# A nanobody against ant replication protein A

The surface in question is a patch of β-strands bordered by loops and a short helical stretch. It belongs to the 70 kDa DNA-binding subunit of replication protein A from ants (Formicidae), and the sequence used may be just one domain. The binder is a 112-residue nanobody with three variable loops, CDR1 to CDR3.

Target: MYNLTEGALEKIMRDIDVPNPVLQVLSYKKLPRNANKDGSGNDRFRLLISDGQKLNSFTMLSAQLNDLITKNILNDYAICEITKYFMSSVYNNGEYKRVMLILDMEVLVSGDQVGNKIGNPTNIEMKP

Starting nanobody: EVQLVESGGGLVQAGGSLRLSCVASGIIISNTVLAWYRQPPGNERDWVATITRRKAVSADSVKGRFTVSRDNAKNTLYLQMNSLEPEDTATYYCWDEFLGIWGQGTLVTVSS

In silico complex, binder last:
Amino acid sequence: MYNLTEGALEKIMRDIDVPNPVLQVLSYKKLPRNANKDGSGNDRFRLLISDGQKLNSFTMLSAQLNDLITKNILNDYAICEITKYFMSSVYNNGEYKRVMLILDMEVLVSGDQVGNKIGNPTNIEMKP
Amino acid sequence: EVQLVESGGGLVQAGGSLRLSCVASGIIISNTVLAWYRQPPGNERDWVATITRRKAVSADSVKGRFTVSRDNAKNTLYLQMNSLEPEDTATYYCWDEFLGIWGQGTLVTVSS
């Protein structure tokens, strides 16, 4: 059984580097297609992730990783090692929001094998 | 209407350099997360480099050779490619990670 990197999300939100955190992906959702698309576009996925103590719901999966979802390698409750990520600020609907972008990851334990949420994590508070 | 338009591709000999441009319209590039991807012939698109408001990073395969940058005044993303190798041959695409939009691509061919 893998141990999550507890405390990682609070550090990451404070721009403190945490190398290769082990996190649980609780769920994902496909975002609506952009209304301005006039040529091509790909699906975008937002993840709900947990370090066992805190949740982050504003995490984006880089398009290069979409196959993890479409091939059902990444699924609800999976335990993953995040091997490359960044924090960025994006402007959306009149405000800047902090987004975690996952560029590379490895699924360590399938969600089917984990089967549930680890611990009782709570939302990270984001100051204005 | 949001559009990303790549340019600067062409034929170059191994060891040479190219600079690719991606001109954005309908968005302000400092308000989003932009990336370069490339698609070698017969293969899937591979991540090359990403730039955010504060940071730029490249894939290990191009580290030290490729540099992503931007010019906010021209609303343009750049990819400076040095020490080109035949395996860099691909169609290069500009991608907006947040909006989910690709450009049309620009072909780079590196000959030996």

Every structure and outcome here is computed, and nothing is measured in a laboratory. Numbering is sequential along each chain and follows no antibody scheme. All mutations are in the binder, and each mutant is built on and compared with the incumbent, the best design so far. The first incumbent is the starting nanobody, which the model cannot place confidently on the target.

## CDR3 and CDR1

We begin with p.Leu99Glu in CDR3, where the leucine has no assignable partner. Per the model, this mutation probably impairs recognition of the target. The placement remains uncertain, so no contact explains the loss, and leucine stays.

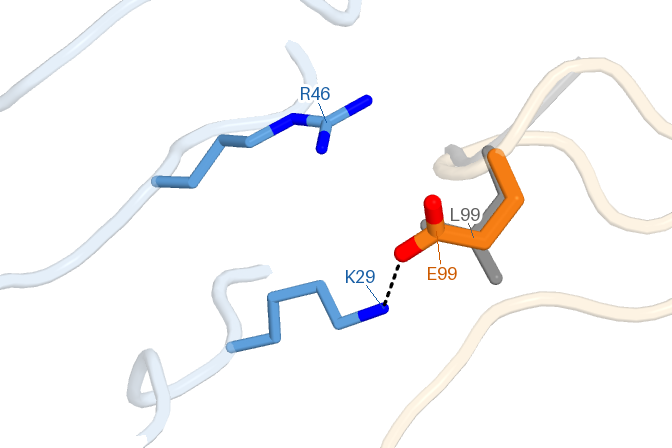
Position 99 in p.Leu99Glu near target Lys29 and Arg46, with the old binder laid onto the new pose, the old side chain gray, the new one orange and target residues blue. Each close-up shows one of several predicted models, with close polar atoms joined by dashes; the text follows the consensus of the predictions, so the two can differ.

Next, p.Asn31Leu in CDR1 joins p.Glu97Arg in CDR3; neither original residue has known contacts. The predicted result is a regression from the incumbent. A lost amide and a reversed charge arrive together, still without a reliable pose, so neither can be singled out.

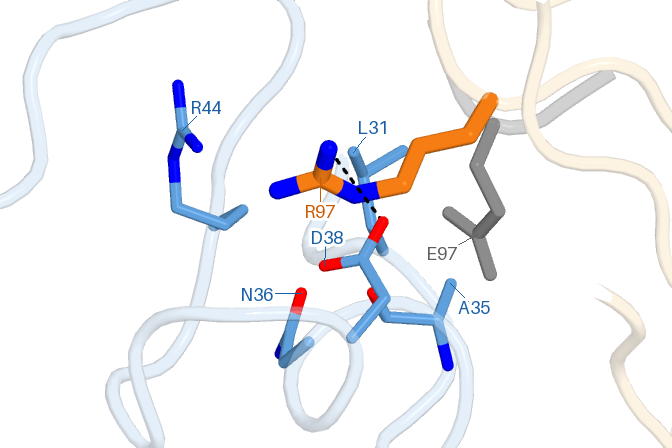
The p.Glu97Arg site near target Leu31, Asn36, Asp38 and Arg44, with the old binder laid onto the new pose.

The pair p.Phe98Lys and p.Gly100Leu changes two CDR3 residues whose partners are likewise undefined. It makes predicted binding weaker and is dropped. Trading a ring for a charge and filling a glycine position are substantial changes, but the complex is too uncertain to show which matters.

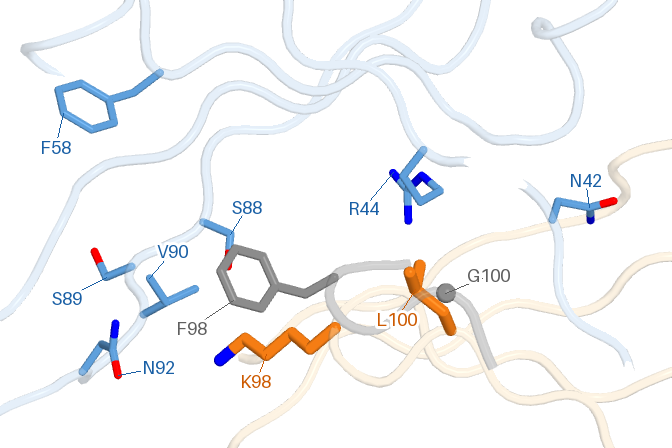
The p.Phe98Lys and p.Gly100Leu sites with target Asn42, Arg44, Phe58, Ser88 and Val90.

On its own, p.Asn31Ile replaces the unplaced CDR1 asparagine with a β-branched hydrophobic residue. The model suggests that recognition suffers. No dependable pose emerges to say why, and asparagine stays.

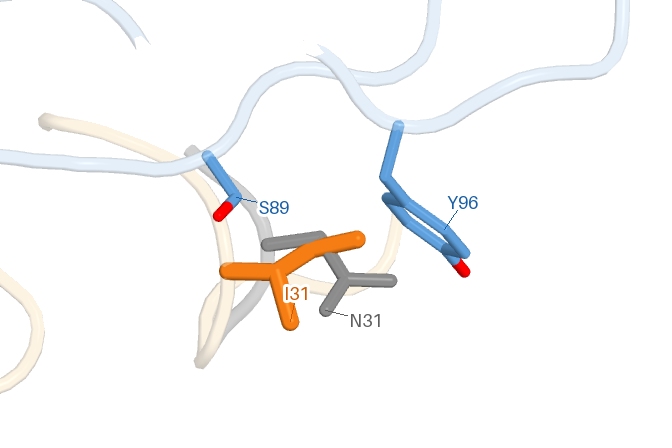
The p.Asn31Ile site near target Ser89 and Tyr96, with the old binder laid onto the new pose.

## CDR2 and CDR3

In CDR2, p.Arg54Thr shortens and neutralizes an arginine with no established partner. The computed outcome is essentially no change from the incumbent, which is retained. Threonine makes no consistent contact with the target, suggesting that the arginine's charge is dispensable here.

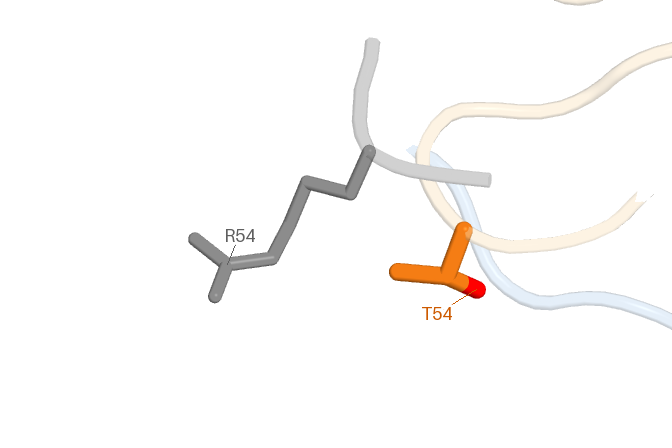
The p.Arg54Thr site, with no target residue close enough to draw.

Its neighbor, also without defined contacts, changes in p.Arg53Val. This makes modelled binding weaker, so Arg53 stays. The binder's position is still unresolved, and the reason is unknown.

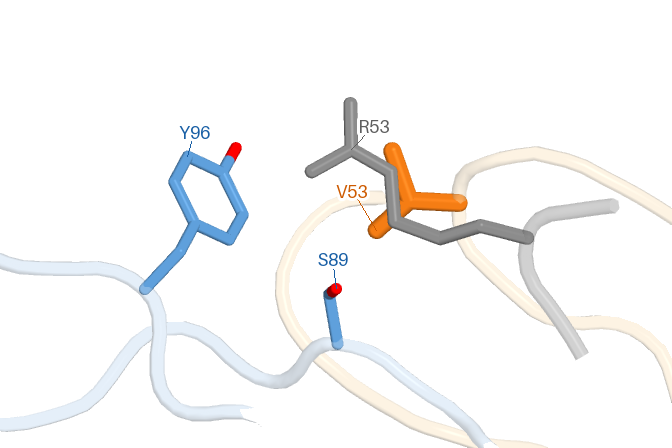
The p.Arg53Val site with target Ser89 and Tyr96.

Back in CDR3, p.Glu97Arg accompanies p.Leu99Ile, again at residues with no known partners. According to the model, the pair probably impairs recognition, and it yields no trustworthy pose. Both mutants carrying Arg97 fare worse, which casts suspicion on the charge reversal without isolating it.

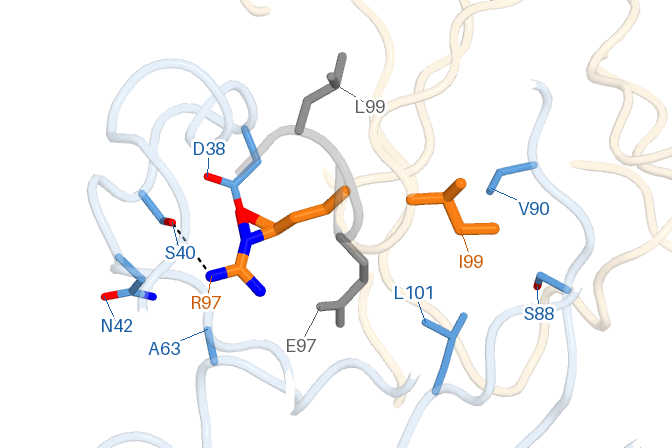
The p.Glu97Arg and p.Leu99Ile sites with target Asp38, Asn42, Ala63, Val90 and Leu101.

Now p.Arg53Pro and p.Leu99Phe put rings in place of unplaced side chains in CDR2 and CDR3. The prediction is a step back from the incumbent. There are no reliable contacts to interpret, and the starting sequence stands.

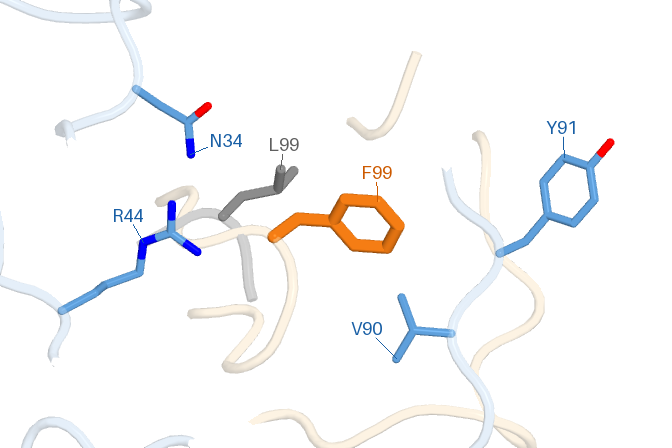
The p.Leu99Phe site with target Asn34, Arg44, Val90 and Tyr91.

The same loops receive p.Lys55His and p.Leu99Arg, where neither old residue has an identifiable contact. Together they make predicted binding stronger, and this mutant becomes the incumbent. The binder now has a credible pose: His55 rests against target Phe86, while Arg99 hydrogen-bonds through its backbone to target Asn34 and also bonds to the backbone of target Tyr91. Histidine's ring may suit an aromatic neighbor, and arginine offers long-reaching hydrogen-bond donors, but the credit cannot be divided.

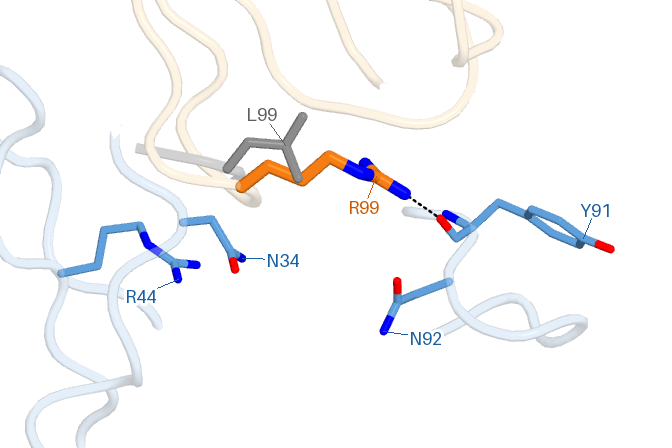
The p.Leu99Arg site with target Asn34, Arg44, Tyr91 and Asn92.

On this background come p.Arg54Pro and p.Phe98Leu. Binder Arg54 forms a salt bridge with target Asp15 but also lies near the like charge of target Arg98. Binder Phe98 touches target Val90 and Asn92, and its backbone hydrogen-bonds to target Arg44.

Per the model, the pair probably enhances recognition, and both mutations are carried forward. The pose shifts. Pro54 settles against target Phe86, as does binder Val33, while Leu98 keeps the Val90 contact and backbone bond but leaves Asn92. Binder Asn31 gives up target Tyr96 for a backbone hydrogen bond to Ser88, and framework Tyr37 switches its hydrogen bond from the target's Gln64 backbone to Asn42. Better nonpolar packing around Phe86 may outweigh the lost salt bridge, though neither mutation is tested alone.

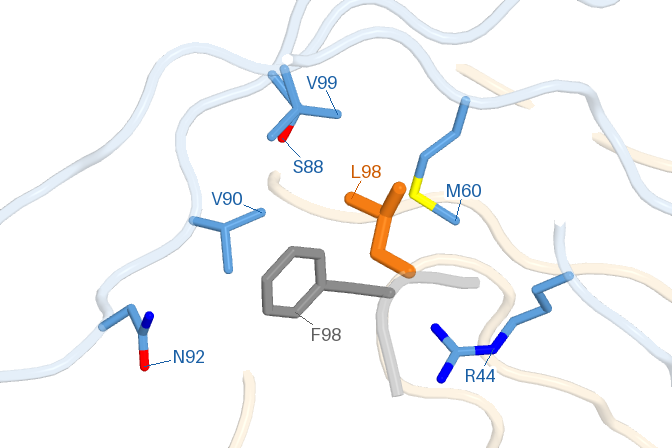
The p.Phe98Leu site with target Arg44, Met60, Ser88, Val90 and Asn92.

## CDR3 beside the target's Ser62 and Arg44

Consider p.Glu97Tyr with p.Gly100Arg. Binder Glu97 hydrogen-bonds to target Ser62 and the Ala63 backbone, and lies against Ser62 and Leu101; Gly100 only grazes target Arg44. The computed result is a large regression, and the mutant is discarded. The model can no longer place the binder with confidence. Tyrosine may disrupt the glutamate's hydrogen bonds, and arginine may be repelled by Arg44; either or both could be responsible.

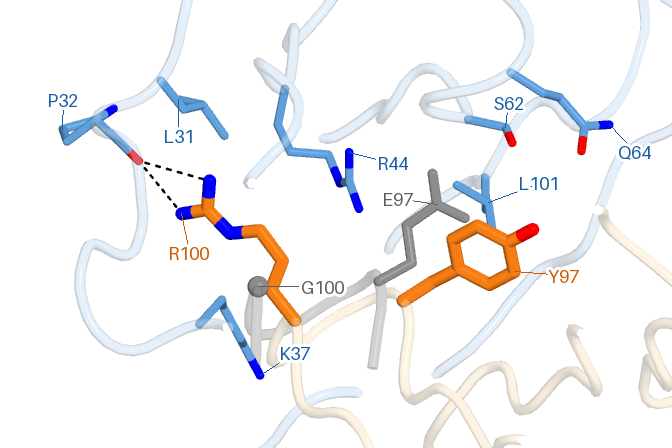
The p.Glu97Tyr and p.Gly100Arg sites with target Lys37, Arg44, Ser62, Gln64 and Leu101.

## CDR2 against the target's strands

The mutations p.Thr52Val and p.His55Arg affect a closely packed region. Binder Thr52 touches target Phe86 and Leu103, while His55 now lies against target Lys84 and Leu103 and hydrogen-bonds to the Tyr85 backbone. The pair makes predicted binding weaker and is not kept. Val52 retains only Leu103, and Arg55 loses the histidine's contacts while bringing its charge close to Lys84. Binder Pro54 leaves Phe86, and Tyr37 reverts to the Gln64 backbone. Repulsion and poorer packing plausibly both contribute.

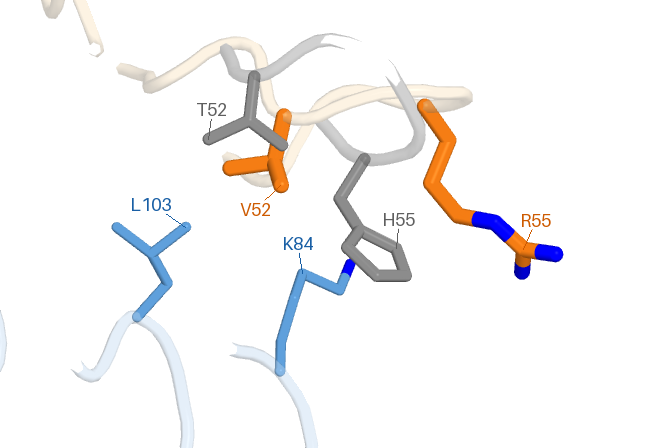
The p.Thr52Val and p.His55Arg sites near target Lys84 and Leu103, with the old binder laid onto the new pose.

The same threonine and histidine, with the same contacts, give way to larger rings in p.Thr52Tyr and p.His55Phe. The model indicates that recognition is probably impaired, so the incumbent stands. Tyr52 reaches target Lys84 and Leu103 but not Phe86, Phe55 finds no lasting partner, and Pro54 again comes off Phe86. This mutant adds no charge, so the likelier problem common to both pairs is the loss of Phe86 packing and of the histidine's contacts.

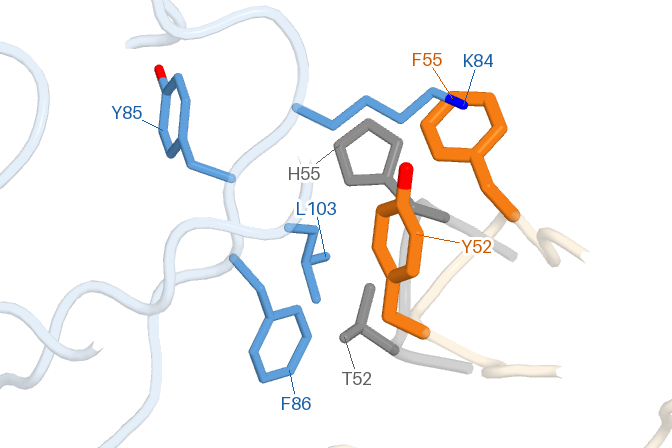
The p.Thr52Tyr and p.His55Phe sites with target Lys84, Tyr85, Phe86 and Leu103.

## CDR3 at the target's basic loop

With p.Gly100Asp, a short acidic side chain replaces the glycine that just brushes target Arg44. The prediction is a large improvement, and this mutant becomes the incumbent. Asp100 forms salt bridges with target Lys37 and Arg44, nestles against Asn34 and Arg44, and makes hydrogen bonds with Asn34 that involve both residues' backbones. Binder Glu97 also gains a backbone hydrogen bond to Arg44.

CDR2 gives up some contacts: Thr52 with target Leu103, Val57 with target Lys84, and the His55 bond to Tyr85. Because this is a single mutation, the gain belongs to aspartate, most likely through its match to the loop's positive charges.

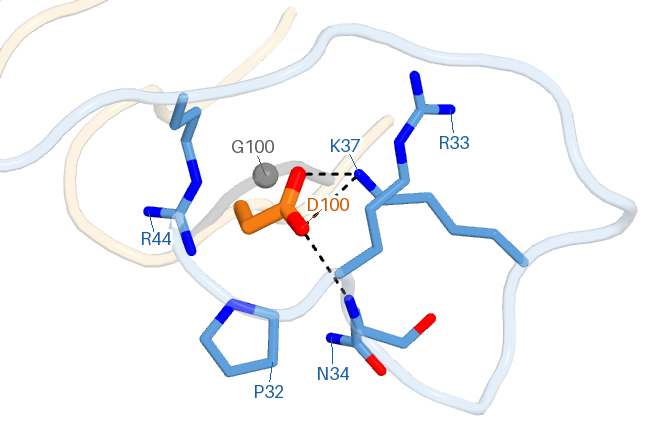
The p.Gly100Asp site with target Pro32, Arg33, Asn34, Lys37 and Arg44.

Next, p.Asp100Trp replaces that aspartate, the partner of target Asn34, Lys37 and Arg44, with a large aromatic residue. It makes predicted binding far weaker, and aspartate stays. The pose becomes unreliable. Tryptophan cannot form the salt bridges and may crowd the loop, a reading consistent with the poor showing of the mutants carrying leucine or arginine here.

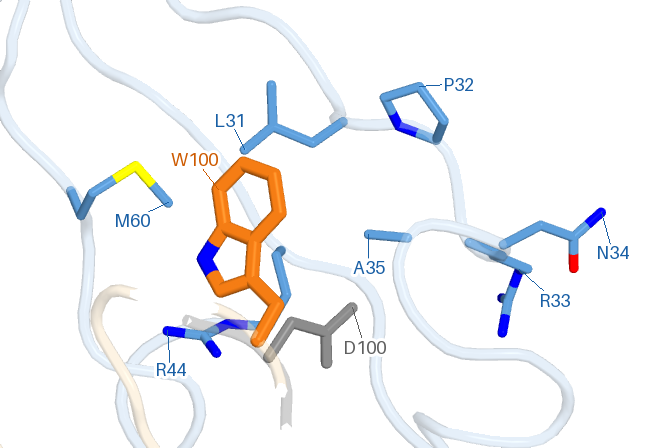
The p.Asp100Trp site with target Leu31, Arg33, Asn34, Arg44 and Met60.

## CDR1 beside the target's Ser88

Here p.Asn31Leu appears alone, at a residue whose backbone hydrogen-bonds to target Ser88. Per the model, it probably leaves recognition intact, and the incumbent keeps asparagine. Leu31 makes the same bond, which needs no particular side chain. The earlier losses with leucine or isoleucine here arose on the starting background and remain unexplained.

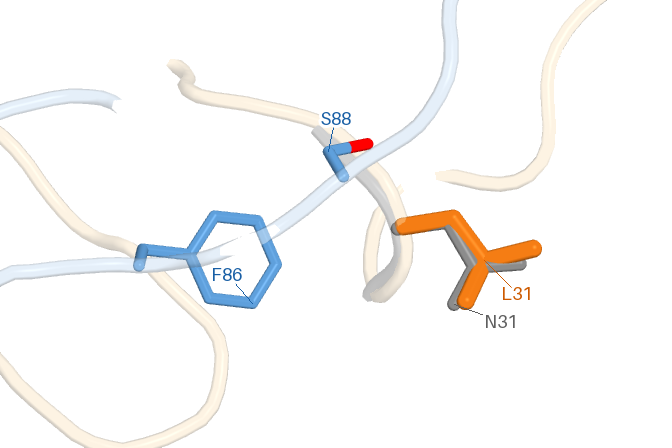
The p.Asn31Leu site with target Phe86 and Ser88.

## The whole interface

The best design carries p.Arg54Pro, p.Lys55His, p.Phe98Leu, p.Leu99Arg and p.Gly100Asp. It is predicted to bind far better than the starting nanobody, with a confidently modelled interface.

Final nanobody: EVQLVESGGGLVQAGGSLRLSCVASGIIISNTVLAWYRQPPGNERDWVATITRPHAVSADSVKGRFTVSRDNAKNTLYLQMNSLEPEDTATYYCWDELRDIWGQGTLVTVSS

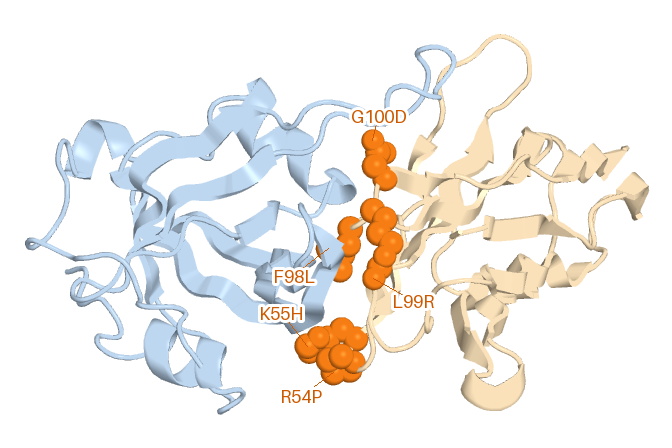
The final complex, with the target pale blue, the binder pale orange and side chains that differ from the start as orange spheres.

The predictions most clearly favor a short acidic side chain at binder position 100, facing target Lys37 and Arg44. Nearby, they favor keeping Glu97 to hydrogen-bond with target Ser62 and the Ala63 backbone, and a nonpolar residue such as Leu98 against target Val90 and Leu101. Arg99 arrives in a favorable pair but has no steady contact in the final model, so its contribution is uncertain.

On the strands, the modelled interface gathers binder Val33, Thr52, Arg53 and Pro54 around target Phe86, with His55 against Lys84 and Leu103. Compact side chains appear to suit positions 52, 54 and 55. The untested framework residues Tyr37, Arg45 and Trp102 meet the target loop from Ser40 to Asn42, while position 31 contributes through its backbone.

The predictions argue against bulk or positive charge at position 100, and against changes that pull CDR2 off Phe86. They also discourage replacing Glu97 or Arg53, or putting arginine near target Lys84, although much of that evidence comes from paired mutations or uncertain poses.